A lone phenylalanine is the only aromatic residue in the site considered here, on an EthD domain-containing protein. It lies in a helix near an aspartate, while leucines, methionines and a valine extend the nonpolar surface across neighbouring loops and a strand. Every structure and binding effect described below was computed, and none was measured.

The target sequence was: MTESQPKREALLALTNPVEGKDAEFKEWYWGTHIPEILALPGFVAARRYRAADSAPDGPHRYTTIYEVEGSATEALDRLFTAGLGMSDTLDLTTLVMIPLVAEG

The starting design, a helical minibinder of 81 residues, was: SEEEEIRESFRRQLKIQFRLYVAAIRQMAKKNPKLYEELAEKIKEIHKEEIRELGLEDLEDVLEDFGEELREILKEIKAAQ

A model of the two together, with the target as the first chain:
């Protein structure tokens, strides 16, 4: 089976704002954090998602899928060590990040 | 075995999660060391309860490594202030 584009790996970020800080979280995450991540080697693009109104009970309100050139695991390591600023509007207790490889 | 593979998969995921916590707390604690020391303890307790409920107590070494690393981070932040 032939794909129409080269396969990319991905990094899935599942996030929640701290209660009452939704607007501040989005302003920081969208306006500052995602751009800083996209400046790191290997991060190509970010697609942002919000939990659908039809499924409001999921554990995470906001999801970002980062497109990664090369190894998603190595990109995650670079993110861990980059020293990027963080915001106290991000709920660390529910934060999940998952590196993903192409399966097809 | 299946059981060993599931356990090791969970261990790998737990390590990823705690590396994320360490990276985030290192930056956030610069502004408010007390708050993030308290948050780190809360994170440890949440995952300790999770590990115990799942019968995976041998994974507590990940929590111990997290505690040691956080102690070092907080020492570094205090020394820089």
């Amino acid at each position: 089976m032939t794909e129409s584009q080269p396969k990319r790996e991905a990094l899935l970020a599942l996030t929640n704002p701290v209660e009452g800080k939704d607007a501040e979280f989005k302003e920081w995450y969208w306006g500052t954090h995602i751009p800083e991540i996209l400046a790191l080697p290997g991060f190509v693009a970010a697609r942002r998602y919000r939990a659908a109104d039809s499924a409001p009970d999921g554990p995470h309100r906001y999801t970002t899928i980062y497109e990664v050139e090369g190894s998603a695991t190595e990109a995650l390591d670079r993110l861990f060590t980059a020293g990027l600023g963080m915001s106290d509007t991000l709920d660390l207790t529910t934060l999940v990040m998952i590196p993903l490889v192409a399966e097809g | 075995s299946e059981e060993e593979e599931i356990r090791e998969s969970f261990r790998r995921q737990l390590k990823i999660q705690f590396r994320l916590y360490v990276a985030a707390i290192r930056q956030m604690a610069k502004k408010n060391p007390k708050l993030y020391e308290e948050l780190a303890e809360k994170i440890k307790e949440i995952h300790k309860e999770e590990i115990r409920e799942l019968g995976l107590e041998d994974l507590e070494d990940v929590l111990e490594d997290f505690g040691e690393e956080l102690r070092e981070i907080l020492k570094e932040i205090k020394a820089a202030q």

The binder's first helix ran across the site, from I16 on target P99 to M28 on the loop around target M86. Between them, binder R19 formed a salt bridge with target D77, and L20 and A23 rested on the phenylalanine, target F80. The second helix met target L92 and T93. Each variant was compared with its parent, the best design up to that point, and all mutations were in the binder.

## Glutamate at position 27

Q27->E, in the first helix, was predicted to be neutral. The glutamine had touched target G83 and M86, whereas the similarly sized glutamate kept only G83. Neither the added charge nor the lost contact appeared to matter much, and the starting design remained the parent.

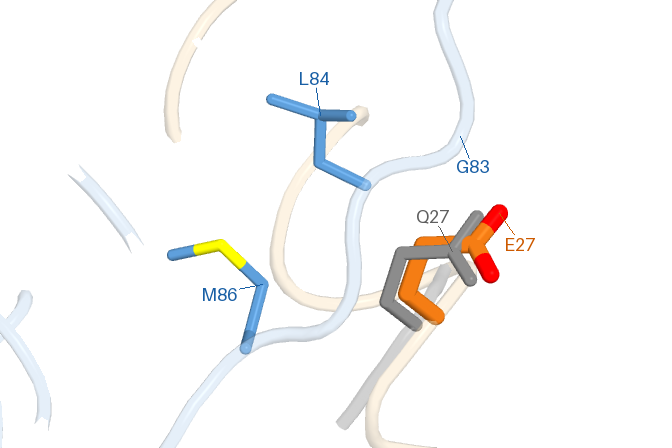
Q27->E beside target G83, L84 and M86, with the old side chain in gray, the new one in orange and target residues in blue. Dashes in these pictures mark polar contacts in a single prediction; only those that persist from model to model count as bonds in the text.

## Lysine at position 21

Y21->K, also in the first helix, gave a large predicted gain. The tyrosine had only grazed target L92, T93 and L95. Lysine lay against L95 and hydrogen-bonded to its backbone, while binder Q17 lost its own bond to that backbone. A flexible chain ending in a hydrogen-bond donor probably suited this loop better than a rigid ring. This variant became the parent.

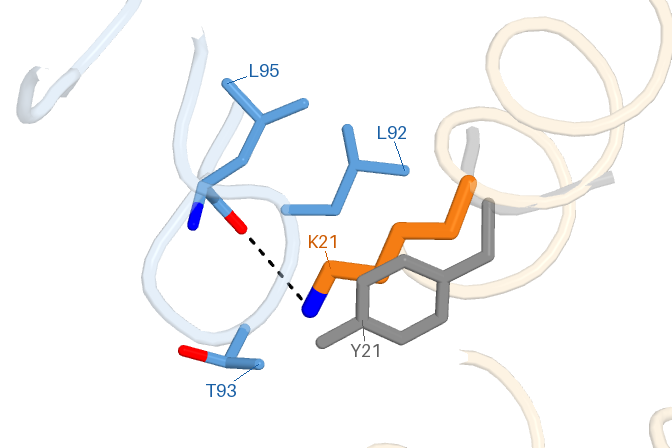
Y21->K with target L92, T93 and L95.

## Positions 19, 25 and 43

The combination of R19->G, I25->L and I43->L was predicted to be deleterious. Glycine gave up the salt bridge to target D77 and most of the contact with F80. Binder L25 still met target L92, but L43, in the second helix, retained only target T93. Binder I16 and Y36 also lost their contacts with target P99 and L92, respectively. The missing salt bridge and glycine's poor helix propensity were plausible causes, although neither was isolated.

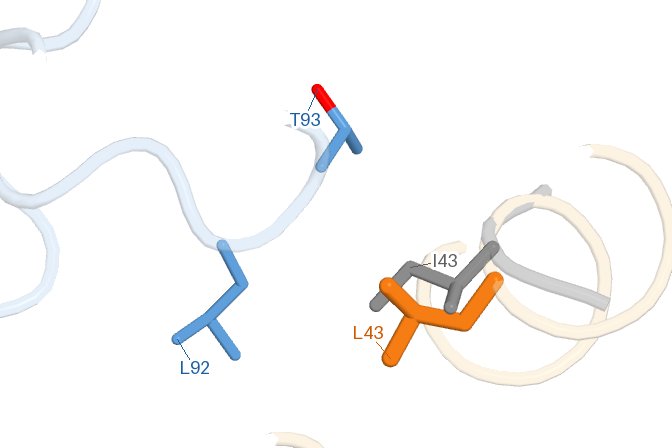
I43->L with target L92 and T93.

## Positions 20, 27 and 72

With L20->A, Q27->E and E72->K, predicted binding was stronger. Leucine had reached target F80, L95 and M97, while alanine touched only F80. Binder E27 again kept target G83 alone, Y36 lost target L92, and position 72, in the third helix, had no steady contact before or after. Fewer contacts did not readily explain a gain. A smaller residue at 20 may have let the helix settle better, but it was not tested alone. All three mutations were carried forward.

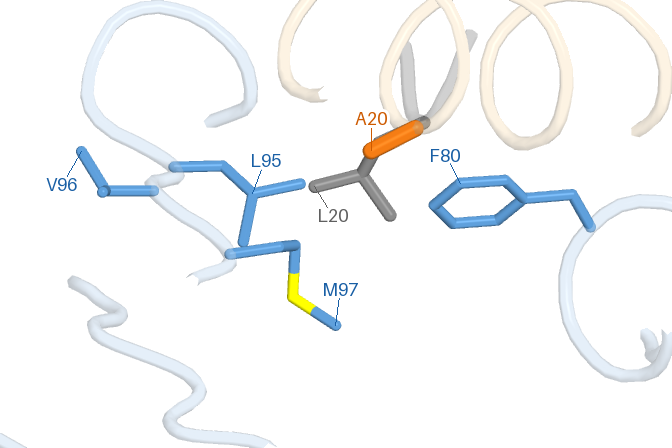
L20->A with target F80, L95, V96 and M97.

## Isoleucine at position 39

L39->I, in the second helix, came out ahead in the prediction. Leucine had brushed target L92, and isoleucine brushed both L92 and T93. The clearer changes lay elsewhere: binder E27 regained target M86, M28 exchanged target L92 for S87 and D88, and I46 loosened from target T93. The altered branching may therefore have adjusted how the binder sat against the loop. The mutation was retained.

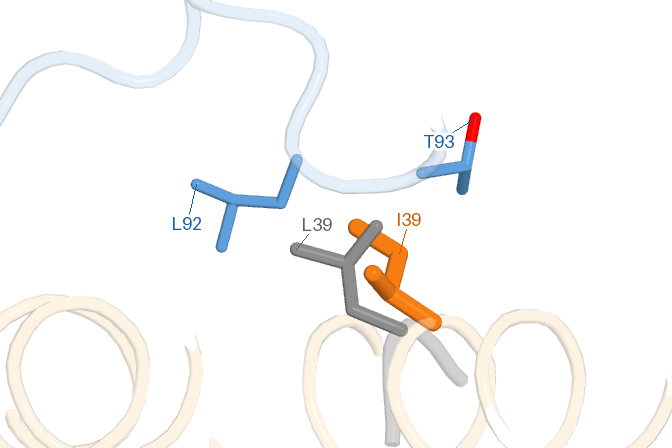
L39->I with target L92 and T93.

## Tyrosine at position 10

F10->Y left predicted binding about the same. Neither ring made steady contact from this early part of the first helix, so the added hydroxyl had no evident partner on the target. The parent was kept.

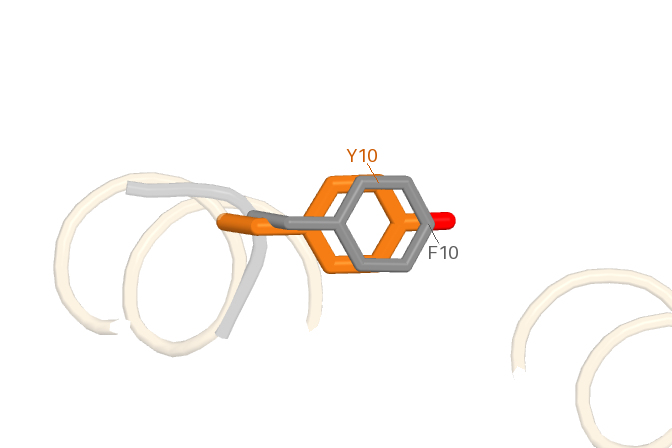
F10->Y, with no target residue close enough to be drawn.

## Lysine at position 35

L35->K, in the second helix, was predicted to be neutral. Leucine had made no lasting contact, and lysine only skimmed target D88, while binder I46 returned to target T93. The opposite charges formed no salt bridge, which may explain why their proximity brought no advantage. The mutation was not adopted.

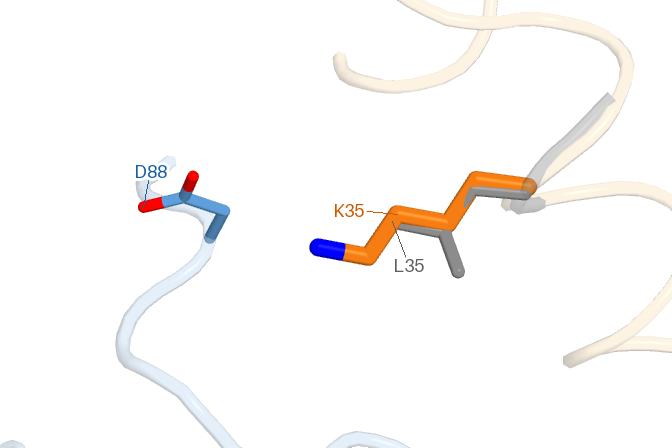
L35->K with target D88.

## Lysine at position 43

I43->K caused a large predicted loss. Isoleucine had packed against target L92 and T93, but the lysine variant could not be placed reliably on the target. A charged group was probably ill suited to this nonpolar contact, although no specific new interaction could be examined.

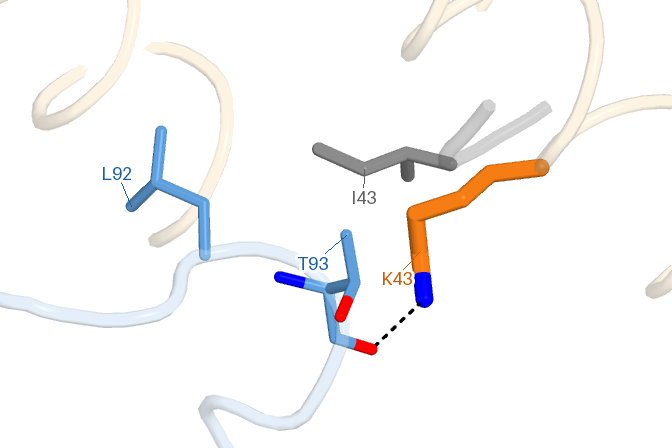
I43->K with target L92 and T93.

## Positions 34, 41, 42 and 77

Together, K34->E, E41->K, K42->E and I77->T made little difference in the prediction. Only binder position 42, in the second helix, had a steady contact, and glutamate lay against target T93 as lysine had. That contact presumably relied on the carbon portion of the side chain more than on its charge. The parent was unchanged.

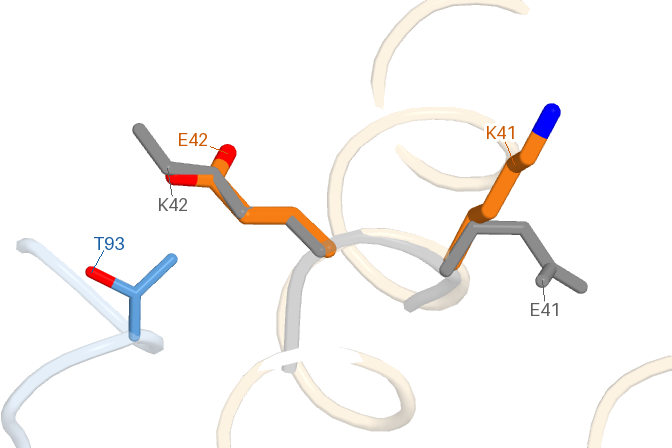
K42->E and E41->K with target T93.

## Lysine at position 16

I16->K produced a far poorer predicted binder. Isoleucine had rested on target P99, at the strand end of the site, and with lysine the complex had no dependable arrangement. The proline ring offers a nonpolar surface and no compensation for a charge, so a hydrophobic partner seemed important here.

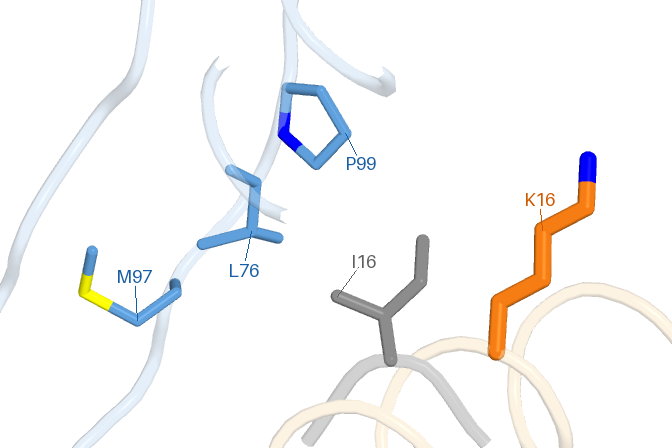
I16->K with target L76, M97 and P99.

## Positions 17, 19, 23 and 43

The variant carrying Q17->V, R19->K, A23->W and I43->V fell far behind in the prediction. Binder V17 kept target V96 but could not replace glutamine's hydrogen bond to the M97 backbone. Binder K19 lost the salt bridge to target D77, and V43 scarcely reached target L92 and T93.

Tryptophan extended beyond target F80 to H33, L79 and M86, and binder K21 gained bonds to the backbone of target L92 and T93 while losing its packing on L95. These additions evidently did not offset the losses, and the bulky ring may itself have displaced the helix.

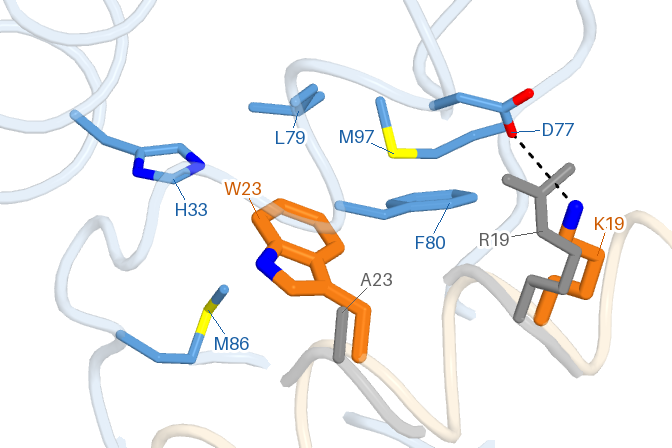
A23->W and R19->K with target H33, D77, L79, F80, M86 and M97.

## Positions 20, 39 and 46

A20->Q, I39->V and I46->L were together predicted to be strongly deleterious. Glutamine added contacts with target L95 and M97, including a hydrogen bond to the M97 backbone, but binder E27 lost target G83 and M86. Binder positions 39 and 46 remained marginal contacts. Bulk at 20 may have levered the helix away from the loop, although the other mutations could have contributed.

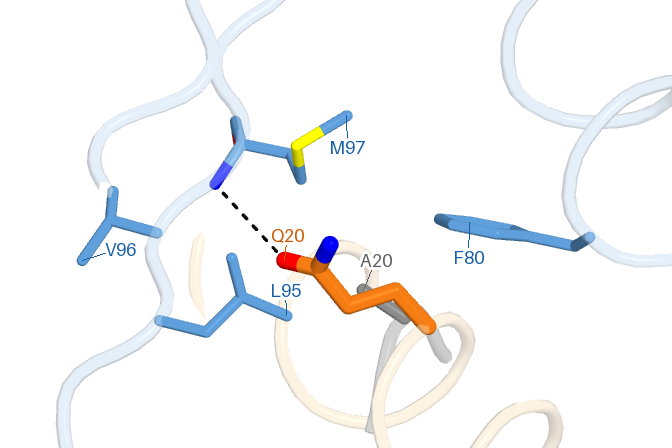
A20->Q with target F80, L95, V96 and M97.

## Positions 17, 24, 31 and 46

Predicted binding was much weaker with Q17->E, A24->I, K31->M and I46->L. Glutamate, whose charged side chain cannot donate a hydrogen bond, lost the bond to target M97, although binder Q13 picked one up. Binder I24 met target M86 and L92 as alanine had, and K21 and I25 gained L92.

Binder M31 lost lysine's faint contact with target M86, E27 also left M86, and L46 stayed marginal on target T93. An acid beside the target backbone was a plausible liability, but the variant could not establish this.

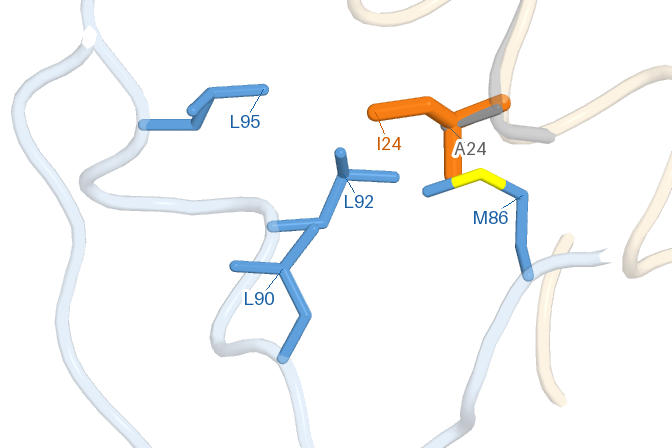
A24->I with target M86, L90, L92 and L95.

## Positions 20, 23, 24 and 43

A20->I, A23->F, A24->N and I43->T led to a large predicted loss. In the parent, the three alanines had faced target F80, M86 and L92, and I43 had met target L92 and T93. No trustworthy pose emerged for the variant. Crowding at F80 and polar groups beside L92 were both possible causes.

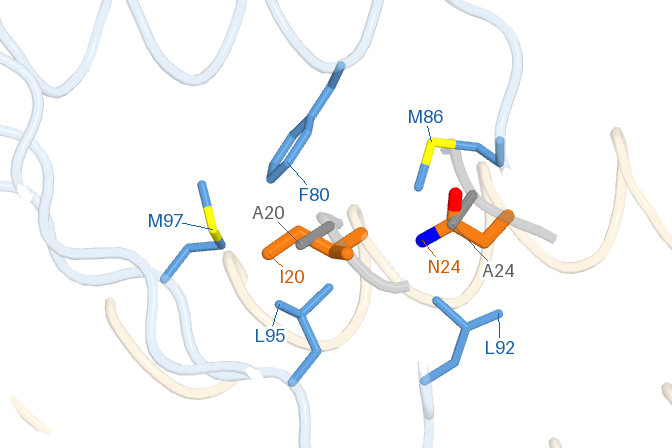
A20->I and A24->N with target F80, M86, L92, L95 and M97.

## Positions 19, 24 and 36

R19->V, A24->L and Y36->W also came out far behind in the prediction. Valine could not reproduce arginine's salt bridge to target D77, and the other mutations enlarged side chains that had touched target L92. Because the binder's placement was uncertain, these effects could not be separated.

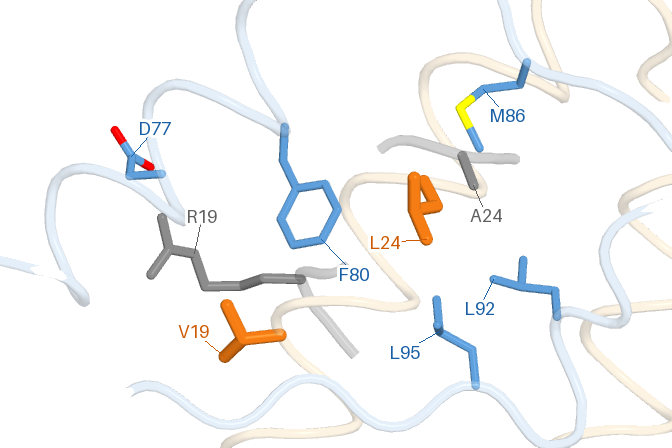
A24->L and R19->V with target D77, F80, M86, L92 and L95.

## Methionine at position 27

E27->M was predicted to be neutral. Methionine kept target G83 and traded M86 for L84. Since glutamine, glutamate and methionine had behaved alike in single substitutions, this position appeared tolerant of quite different chemistry. The parent kept its glutamate.

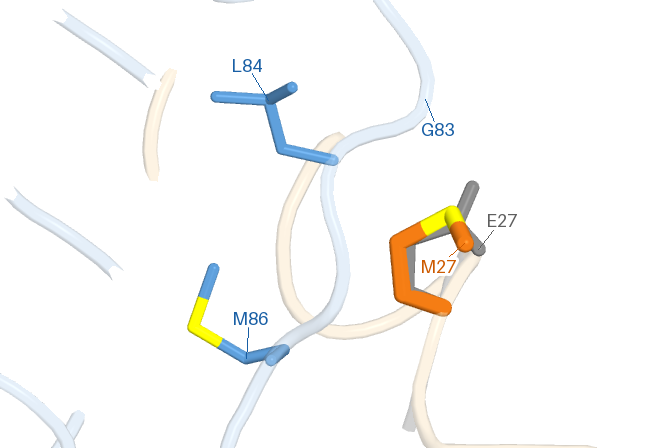
E27->M with target G83, L84 and M86.

## Positions 6, 13, 24 and 70

I6->L, Q13->Y, A24->I and L70->V were jointly predicted to be beneficial. Tyrosine packed against target V96, where glutamine had made no steady contact. Binder I24 retained target M86 and L92, and K21, I25 and I39 all gained packing on L92. Binder positions 6 and 70 stayed off the interface.

Fuller nonpolar coverage of both strand and loop probably helped, though no single mutation could be credited. A24->I had also appeared in a much poorer predicted binder, so its effect seemed to depend on the accompanying changes. This variant became the parent.

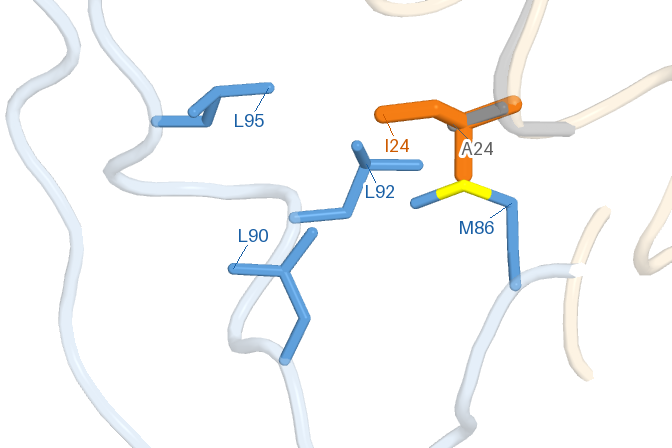
A24->I with target M86, L90, L92 and L95.

## Glutamate at position 65

D65->E had no appreciable effect on predicted binding. The mutation preserved the charge at a third-helix position where neither residue steadily touched the target, and it was not carried forward.

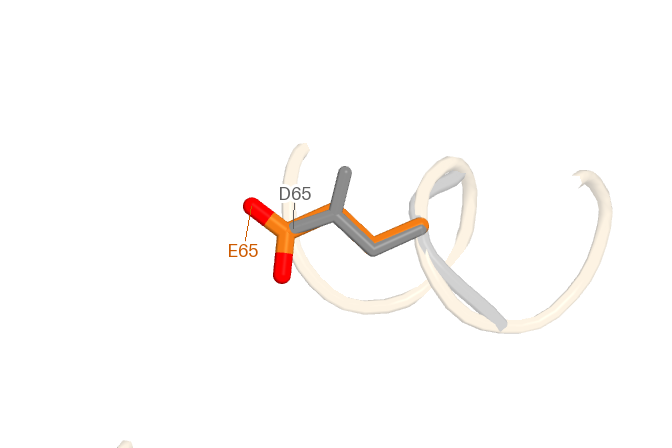
D65->E, with no target residue near enough to be shown.

## Positions 10, 17, 52 and 65

With F10->Y, Q17->N, R52->K and D65->E, the prediction was level with the parent. Asparagine shifted its packing from target V96 to M97 and preserved the hydrogen bond to the M97 backbone, while binder E27 lost target G83. The other mutated positions made no steady contact. A shorter amide thus seemed adequate at 17, but the parent was retained.

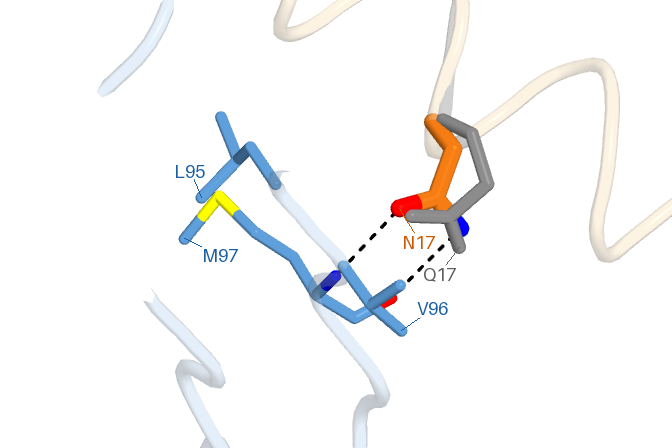
Q17->N with target L95, V96 and M97.

## The final design and the preferences of the site

The best design carried I6->L, Q13->Y, L20->A, Y21->K, A24->I, Q27->E, L39->I, L70->V and E72->K. Its predicted binding was much stronger than that of the starting design, and its interface was modelled with confidence.

Its sequence was: SEEEELRESFRRYLKIQFRAKVAIIREMAKKNPKLYEEIAEKIKEIHKEEIRELGLEDLEDVLEDFGEEVRKILKEIKAAQ

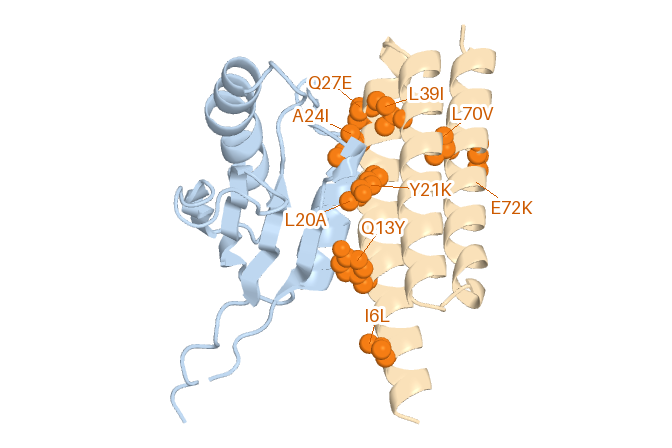
The final complex, with the target in pale blue, the binder in pale orange and side chains that differ from the start as orange spheres.

The predictions favored a first helix combining nonpolar packing with hydrogen bonds to the target backbone. The clearest single-mutation evidence supported binder K21 at target L95, I16 on target P99 and, in the second helix, I39 and I43 beside target L92 and T93. Combined mutations suggested keeping arginine at binder position 19 for target D77, an amide at 17 for the target M97 backbone, and small residues at 20 and 23 over target F80. They also supported binder Y13 on target V96 and I24 between target M86 and L92, with I25, M28 and Y36 completing the cover of that region.

Binder positions 27, 35 and 42 tolerated changes of charge. The predictions argued most directly against lysine at 16 or 43 and, less certainly, against removing R19, placing valine or an acid at 17, or adding bulk over target F80, even where it created new contacts.